# Editing a minibinder against a thioredoxin-like protein

The target is a thioredoxin-like protein from Desulfocapsaceae: MSSIKWQTTLGYAEDSAIATRKPILLYFHDKNCIGCREMDKKTMASEEVVNFVNDHLIGLLIDSESKEAYDEYNTIWTPTLIVLDFHGREIQKTVGFHGPDSFLARMLLGTAKVYFAVGEYDAANVQFKKLMEKYPNSTTLPEAIFYHGINGYKQHNDPAALRRACEHLGEKYPESSWAKRATPYANL

The starting design is a minibinder of 94 residues: MRPFAEMSDEELARHPVHAYARRLARLMARRHGVSSEDLDRLMAEIPRPTAAPESFWGEPDDGAGGARQQQLRERTEELGRVLFERLMRLRAAQ

The two are predicted to dock like this:
């Protein structure tokens, strides 16, 4: 049975992320926190989660006694998940327990946003499409659709990608803040 | 619901938001220019948590679970301010 290959040293994780061009996943953990124990048991032990993290991320476990890390990332809650790009810039932060599917959807979005932010639009597109296909009812979908549209525009110089994102958001998620943000794209 | 200012150090140490409140108080002190060395010394004067911290469950913005998590955040902020003020008093006394 495989497990996530957690790093424990930030400097080593950063070096690994640069060398492999993989985003970093920070997991702020407290062994006395019941939600952390449940996440370890149900989510971090899931074979699909283990494979995803080991294949696509550099996992860094932040112990509850690591006051410097909690200070650095302005984090007080456990469990907390932070996705960094491979230069250490914070891309996504979420607080609380995530089951396996919720975790995977959130990590697909987080990694897609890292690739988008660093201009790797082909890699970002792969993650956005996988998220939308595999987790179509996830709460991550409005944001994913919005950034996928911008990503498609940047990837292919295709303004219609922006218009399609606006139409999709307007039809499926009209009350979301992401639908509002996409309204300028309606006439493209 | 008892004000944190009325609780003993032992009651505070057992409170399920104490671990979070300590971290918040530390962040507040850092924002007020207190060095890490001074913070380590000052934080040693505050009781450490003796009970498991309350867990966050589900998405932070869901319905009833969201209300519970918001209450926990508010209680953490209340205790964080109490601990921060205590840190500042301890600092001033040196």
């Amino acid at each position: 049975m495989s497990s996530i290959k957690w790093q424990t040293t930030l400097g080593y994780a950063e070096d690994s992320a640069i060398a492999t061009r993989k985003p970093i996943l920070l997991y702020f953990h407290d062994k006395n926190c019941i939600g952390c124990r449940e996440m370890d048991k149900k989510t971090m032990a899931s074979e699909e989660v283990v494979n995803f993290v080991n294949d696509h991320l550099i996992g860094l476990l932040i112990d509850s006694e690591s006051k410097e890390a909690y200070d650095e990332y302005n984090t007080i809650w456990t469990p907390t998940l932070i996705v960094l790009d491979f230069h250490g810039r914070e891309i996504q932060k979420t607080v609380g327990f995530h089951g396996p599917d919720s975790f995977l959807a959130r990590m697909l979005l987080g990694t897609a946003k890292v690739y988008f932010a660093v201009g790797e639009y082909d890699a970002a597109n792969v993650q956005f499409k996988k998220l939308m296909e595999k987790y179509p009812n996830s709460t991550t979908l409005p944001e994913a659709i919005f950034y996928h549209g911008i990503n498609g525009y940047k990837q292919h110089n295709d303004p219609a990608a922006l218009r399609r994102a606006c139409e999709h958001l307007g039809e499926k998620y009209p009350e979301s803040s992401w639908a509002k943000r996409a309204t300028p794209y309606a006439n493209l | 619901m008892r004000p944190f200012a009325e609780m003993s150090d032992e009651e505070l140490a057992r409170h399920p938001v104490h671990a979070y409140a300590r971290r918040l108080a530390r962040l507040m002190a850092r924002r007020h220019g207190v060095s890490s060395e001074d913070l380590d010394r000052l934080m040693a004067e505050i009781p450490r948590p003796t009970a498991a911290p309350e867990s966050f469950w589900g998405e932070p913005d869901d319905g009833a679970g969201g209300a519970r998590q918001q209450q926990l955040r508010e209680r953490t902020e209340e205790l964080g301010r109490v601990l921060f003020e205590r840190l500042m008093r301890l600092r001033a006394a040196q």

All structures here are models, and every verdict on binding is a prediction drawn from a computed interface, not a measurement.

The binder's helix 2 lies across target residues Lys67 to Thr78. A long binder loop passes the target's Asn32 to Glu38 segment and pairs with the backbone of target Phe97. Target Trp77 is met by binder Tyr20 from helix 2, Phe56 from the loop, and Arg73 and Thr76 from helix 4. Each variant is built on the best design so far, the parent, and compared with it.

## 1. R73V

Binder Arg73, in helix 4, packs against target Trp77. With valine there, the variant scores level with the parent and is not kept. Val73 still touches the indole, and binder Glu59 picks up target His98. The positive charge appears dispensable.

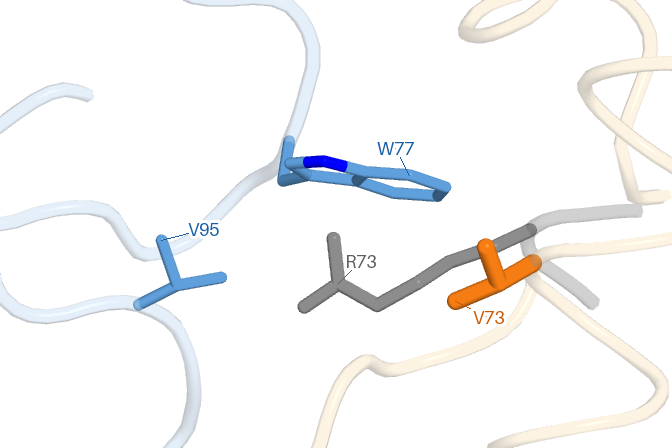
R73V near target Trp77 and Val95, with the old side chain gray, the new one orange and target residues blue. These views use one predicted model apiece and draw its polar contacts as dashes; the text counts only contacts that most of the models share.

## 2. S55N

In the binder loop, Ser55 hydrogen-bonds to the backbone of target Ile34 and Gly35. Asparagine is predicted to be tolerated, without benefit, so serine stays. Asn55 keeps the bond to Gly35 and rests against Ile34, apparently an even trade.

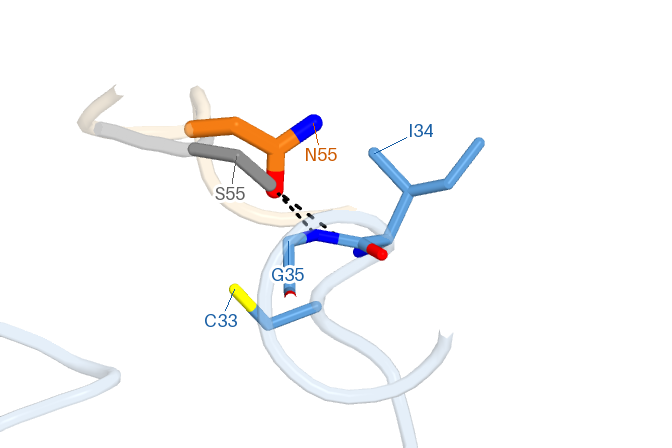
S55N beside target Cys33, Ile34 and Gly35.

## 3. F56Y

Binder Phe56 sits against target Trp77 and Val95 while its backbone bonds to Phe97. The calculation is indifferent to tyrosine, and the parent stands. Tyr56 preserves these contacts and reaches target Gly96, while binder Leu72 meets Trp77. The shared ring probably does the useful work, since the hydroxyl finds no hydrogen-bond partner on the target.

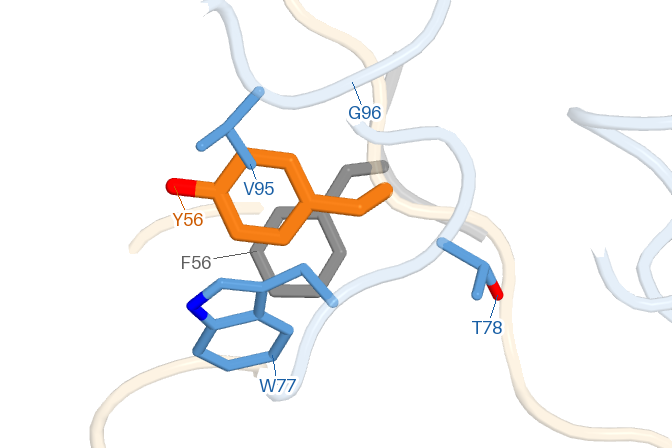
F56Y among target Trp77, Thr78, Val95 and Gly96.

## 4. P53S

Pro53 of the binder loop leans on target Asn32 and Cys33. On changing it to serine, the modelled interface improves, and this variant becomes the parent.

Ser53 stays against Cys33 and forms backbone-to-backbone hydrogen bonds with Asn32 and Ile34. Elsewhere, binder Ala52 settles on target Ile34, and binder Arg23 gains a salt bridge to target Asp30. Proline has no amide hydrogen and restricts the chain, so replacing it likely lets the loop pair with the target's main chain.

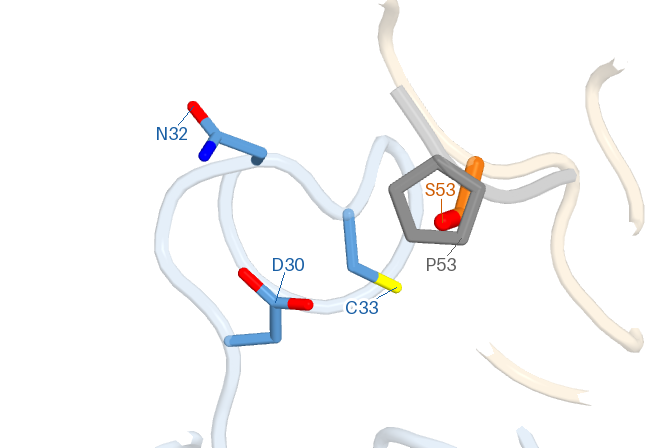
P53S next to target Asp30, Asn32 and Cys33.

## 5. R26K

From helix 2, binder Arg26 packs against target Lys67 and Asp71 and forms a salt bridge with the latter. The lysine variant scores below the parent and is dropped. The salt bridge survives but the packing does not, which suggests that arginine's broad guanidinium supplies useful surface as well as charge.

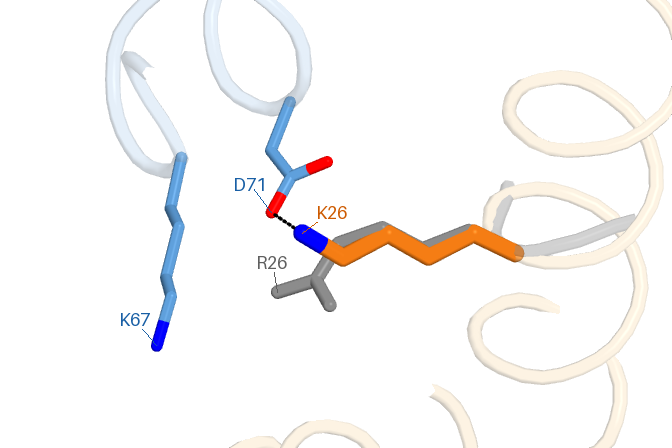
R26K with target Lys67 and Asp71.

## 6. R73Y

Binder Arg73, resting on target Trp77, now becomes tyrosine. This is predicted to be severely damaging, and arginine stays. The model cannot place the binder with confidence, so there are no new contacts to read. Since valine is accepted, the trouble may be fitting a bulky, rigid ring here.

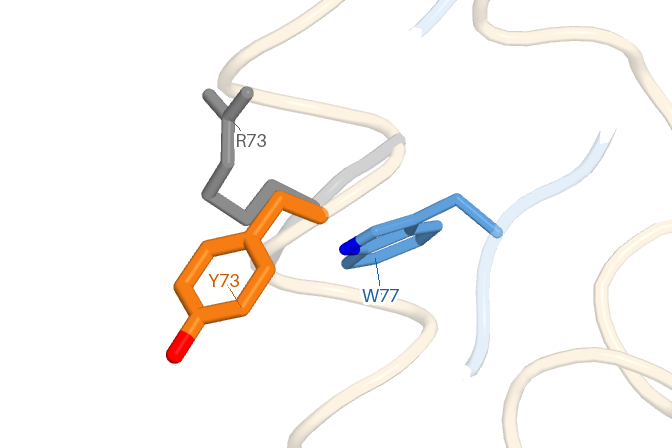
R73Y laid onto the earlier design's pose, beside target Trp77.

## 7. T76V

Binder Thr76 is another helix 4 contact for target Trp77. Valine leaves the modelled interface about as good as before and is not adopted. It has nearly the same shape and still packs on the indole, so the hydroxyl seems to matter little.

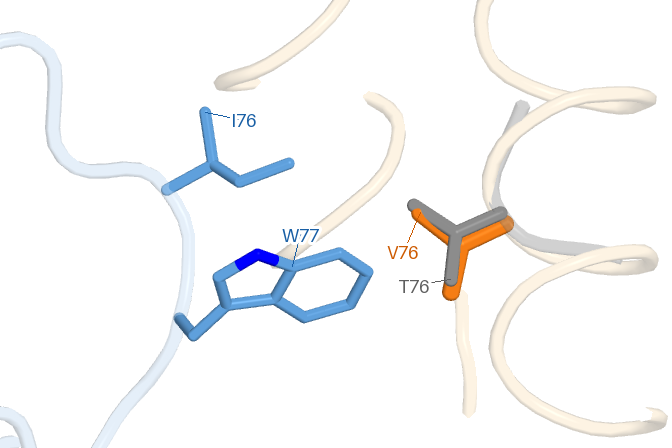
T76V near target Ile76 and Trp77.

## 8. L27I/F56Y

In the parent, binder Leu27 of helix 2 touches target Asn74 and Ile76, and binder Phe56 lies on Trp77 and Val95. The calculation disfavors the pair of edits, and neither is kept.

Tyr56 retains the phenylalanine's contacts, whereas Ile27 holds Asn74 but loses Ile76. F56Y alone was neutral on the previous parent, so suspicion falls on isoleucine's different branching, although L27I is not tested alone.

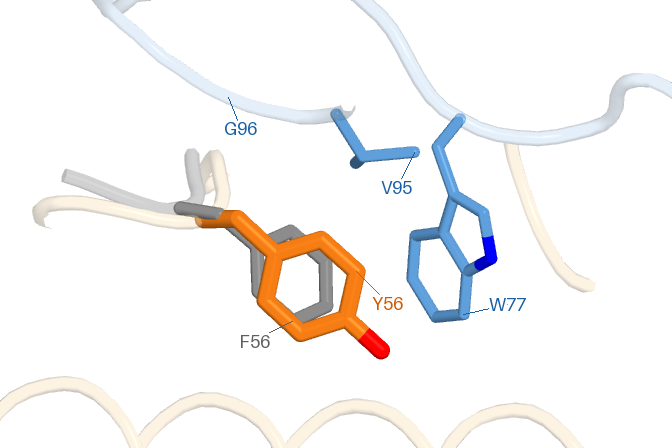
F56Y in the double variant, with target Trp77, Val95 and Gly96.

## 9. L27E

Glutamate replaces binder Leu27, the contact for target Asn74 and Ile76. The variant scores far below the parent and is discarded. No reliable pose emerges. Plausibly, a carboxylate is costly against hydrophobic Ile76 and is repelled by nearby target Asp71.

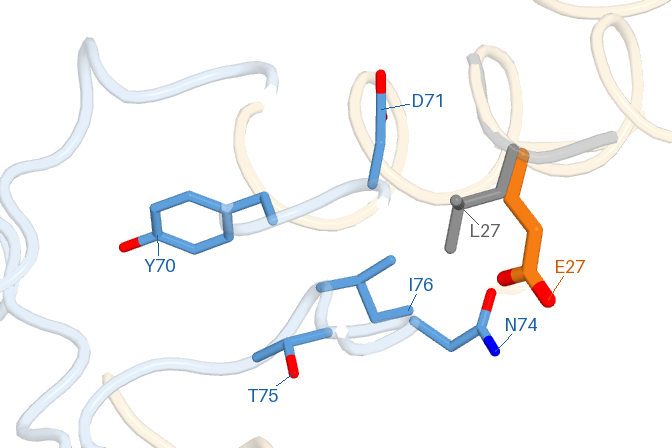
L27E laid onto the earlier design's pose, with target Tyr70, Asp71, Asn74, Thr75 and Ile76.

## 10. Y20F/L27A

Binder Tyr20 packs on target Trp77 and hydrogen-bonds to the backbone of Thr78, while binder Leu27, further along helix 2, covers Asn74 and Ile76. With both side chains trimmed, the modelled interface deteriorates, so the parent is retained.

Phe20 keeps the Trp77 contact but lacks the hydroxyl for the bond, and Ala27 only grazes its neighbours. Either loss, or both, could be responsible.

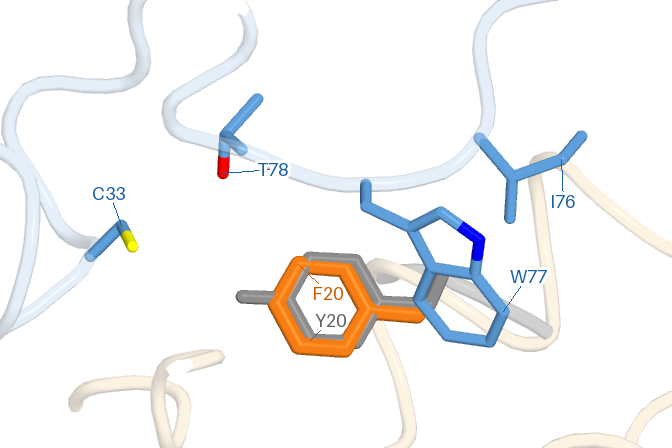
Y20F among target Cys33, Ile76, Trp77 and Thr78.

## 11. R73V

Valine again replaces binder Arg73 against target Trp77, this time in the parent carrying Ser53. It is predicted to be tolerated, with no gain, and is not carried forward. Val73 packs on the indole as before, supporting the idea that modest nonpolar contact suffices.

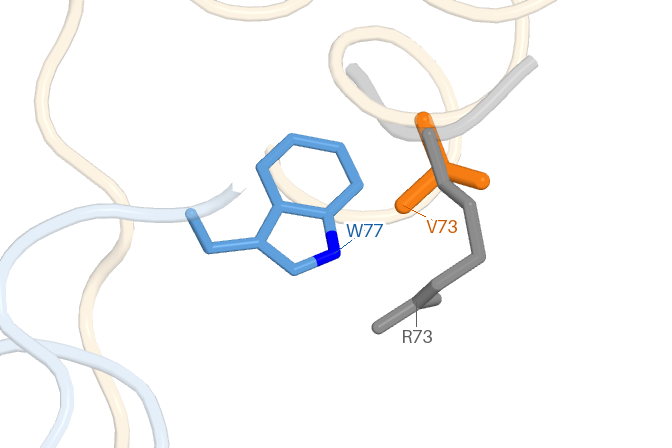
R73V against target Trp77.

## 12. H15S/M43L

Neither binder His15, in a loop, nor Met43, in helix 3, has a steady contact with the target. The calculation favors the double edit, which gives the new parent.

Ser15 and Leu43 make no steady contact either. A backbone bond from binder Gly58 to target Phe97 is actually lost, as is a salt bridge from binder Glu59 to target Arg106. The contacts do not explain the gain, and neither edit can be credited separately.

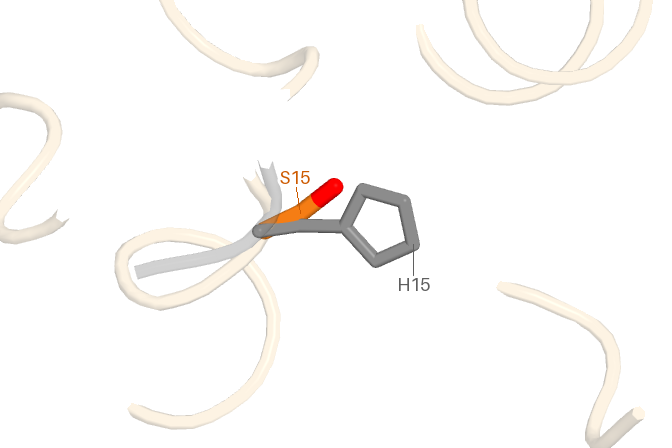
H15S, with no target residue close enough to be drawn.

## 13. T50S/W57L

Both positions lie in the binder loop: Thr50 has no lasting target contact, while Trp57 spreads over target Ile34, Gly35, Glu38 and Phe97. The variant scores about the same as the parent and is set aside.

Ser50 remains unengaged, and Leu57 only brushes target Val95, Gly96 and Phe97. However, binder Ser55 gains a bond to the backbone of target Thr78, and Gly58 recovers its bond to Phe97. These may offset the lost ring.

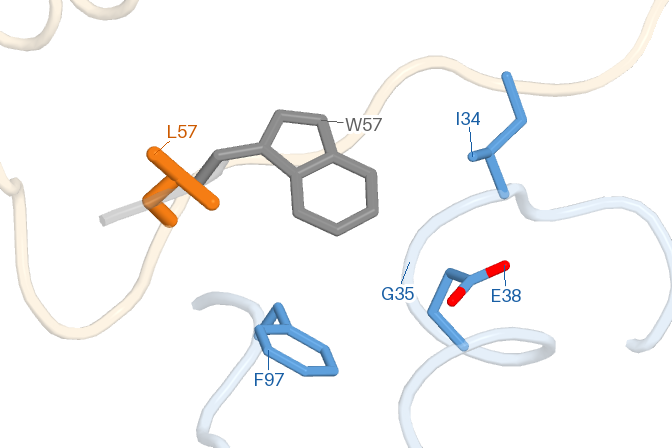
W57L with target Ile34, Gly35, Glu38 and Phe97.

## 14. G58V/D62F

In the loop, binder Gly58 lightly touches target Phe97, and binder Asp62 rests on Thr139. The modelled interface deteriorates sharply with these edits, and both are rejected.

The binder shifts, leaving Val58 without a steady partner and Phe62 against target Tyr185. Binder Arg26 and Arg30 lose their packing on target Asp71, and binder Arg48 loses its salt bridge to Glu65. Valine may forbid a backbone shape that glycine allows, or the new ring may draw the loop away; this variant cannot separate the two.

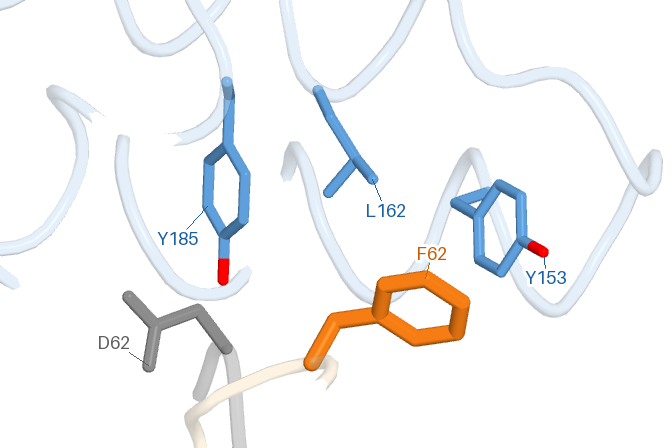
D62F with target Tyr153, Leu162 and Tyr185, the old binder laid onto the new pose.

## 15. P60D

Pro60, in the binder loop, makes no consistent contact with the target. Aspartate is predicted to be advantageous and is carried into the parent.

Asp60 packs against target Ser138 and Thr139, hydrogen-bonding to both side chains and to the Thr139 backbone. Binder Asp61 now lies on target Phe97, and the Ser55 to Thr78 and Gly58 to Phe97 bonds form, although binder Trp57 leaves Ile34. A short carboxylate suits this cluster of hydroxyl and amide donors, and probably anchors the surrounding loop.

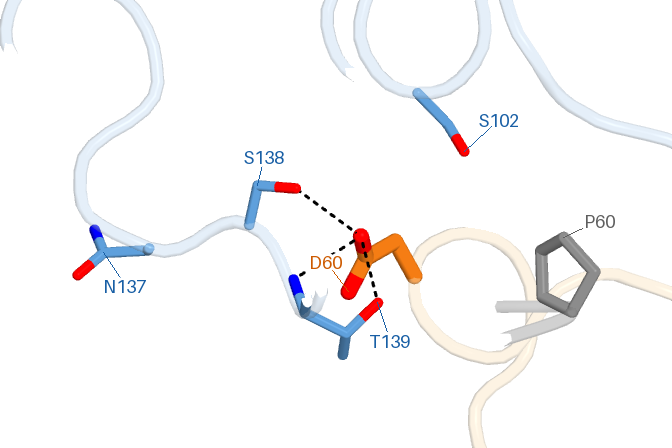
P60D with target Ser102, Asn137, Ser138 and Thr139, the old binder laid onto the new pose.

## 16. D60F

Binder Asp60, bonded to target Ser138 and Thr139, is exchanged for phenylalanine. The result scores below the parent, so aspartate remains. Phe60 finds no stable contact, and binder Asp61 loses its hold on target Phe97, His98 and Gly99. Neither proline nor phenylalanine engages this site, suggesting that the benefit comes from aspartate's hydrogen bonds rather than proline's removal alone.

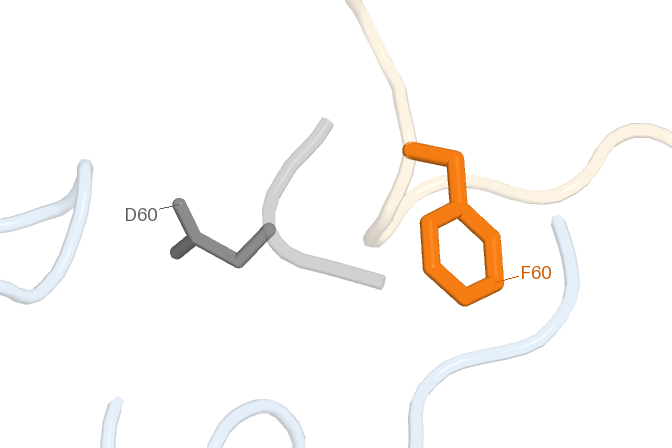
D60F, the old binder laid onto the new pose, with no target residue near enough to be drawn.

## 17. R23D/E54Q

Binder Arg23 of helix 2 forms a salt bridge with target Asp30, packs on Tyr70 and Ile76, and bonds to the Ile76 backbone; binder Glu54, in the loop, just skims Ile34. The calculation strongly disfavors the combination, and it is not kept.

The binder adopts a different pose, with Asp23 against target Cys33 and Ile34, bonded to the Ile34 backbone, and Gln54 out of steady contact. Reversing the charge opposite Asp30 is the likelier cause, though the edits are not tested apart.

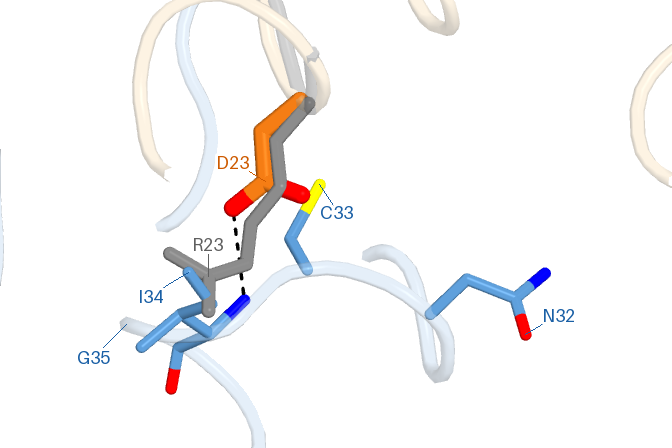
R23D with target Asn32, Cys33, Ile34 and Gly35, the old binder laid onto the new pose.

## The final design

The best design is variant 15, carrying H15S/M43L/P53S/P60D: MRPFAEMSDEELARSPVHAYARRLARLMARRHGVSSEDLDRLLAEIPRPTAASESFWGEDDDGAGGARQQQLRERTEELGRVLFERLMRLRAAQ

It scores far above the starting design, and its interface is predicted with confidence.

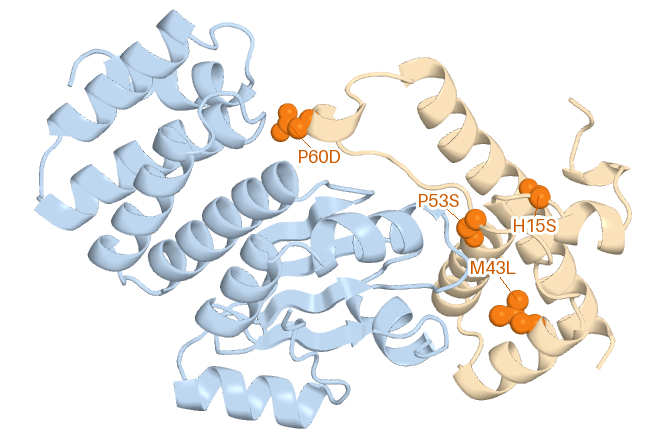
The final complex, with the target pale blue, the binder pale orange and side chains that differ from the start as orange spheres.

## What this target wants

On binder helix 2, the predictions favor arginines facing the target's acids: Arg23 at Asp30, and Arg26 and the untested Arg30 at Asp71. Leu27 beside target Asn74 and Ile76 is best left alone, as every variant changing it scores lower. Tyr20 offers a ring to target Trp77 and a hydroxyl to the Thr78 backbone, though its value is not isolated.

Around target Trp77, the models accept phenylalanine or tyrosine at binder position 56, arginine or valine at 73, and threonine or valine at 76.

In the loop, they favor hydrogen bonding: serine in place of proline at 53, pairing with the backbone of target Asn32 and Ile34, and aspartate at 60 for target Ser138 and Thr139. Positions 55 and 57 are more forgiving. Ser15 and Leu43 are favored together, for reasons the interface does not reveal.

The predictions argue against lysine at binder position 26, glutamate at 27, phenylalanine at 60 and tyrosine at 73, and against the pairs R23D/E54Q and G58V/D62F, both of which move the binder from its pose.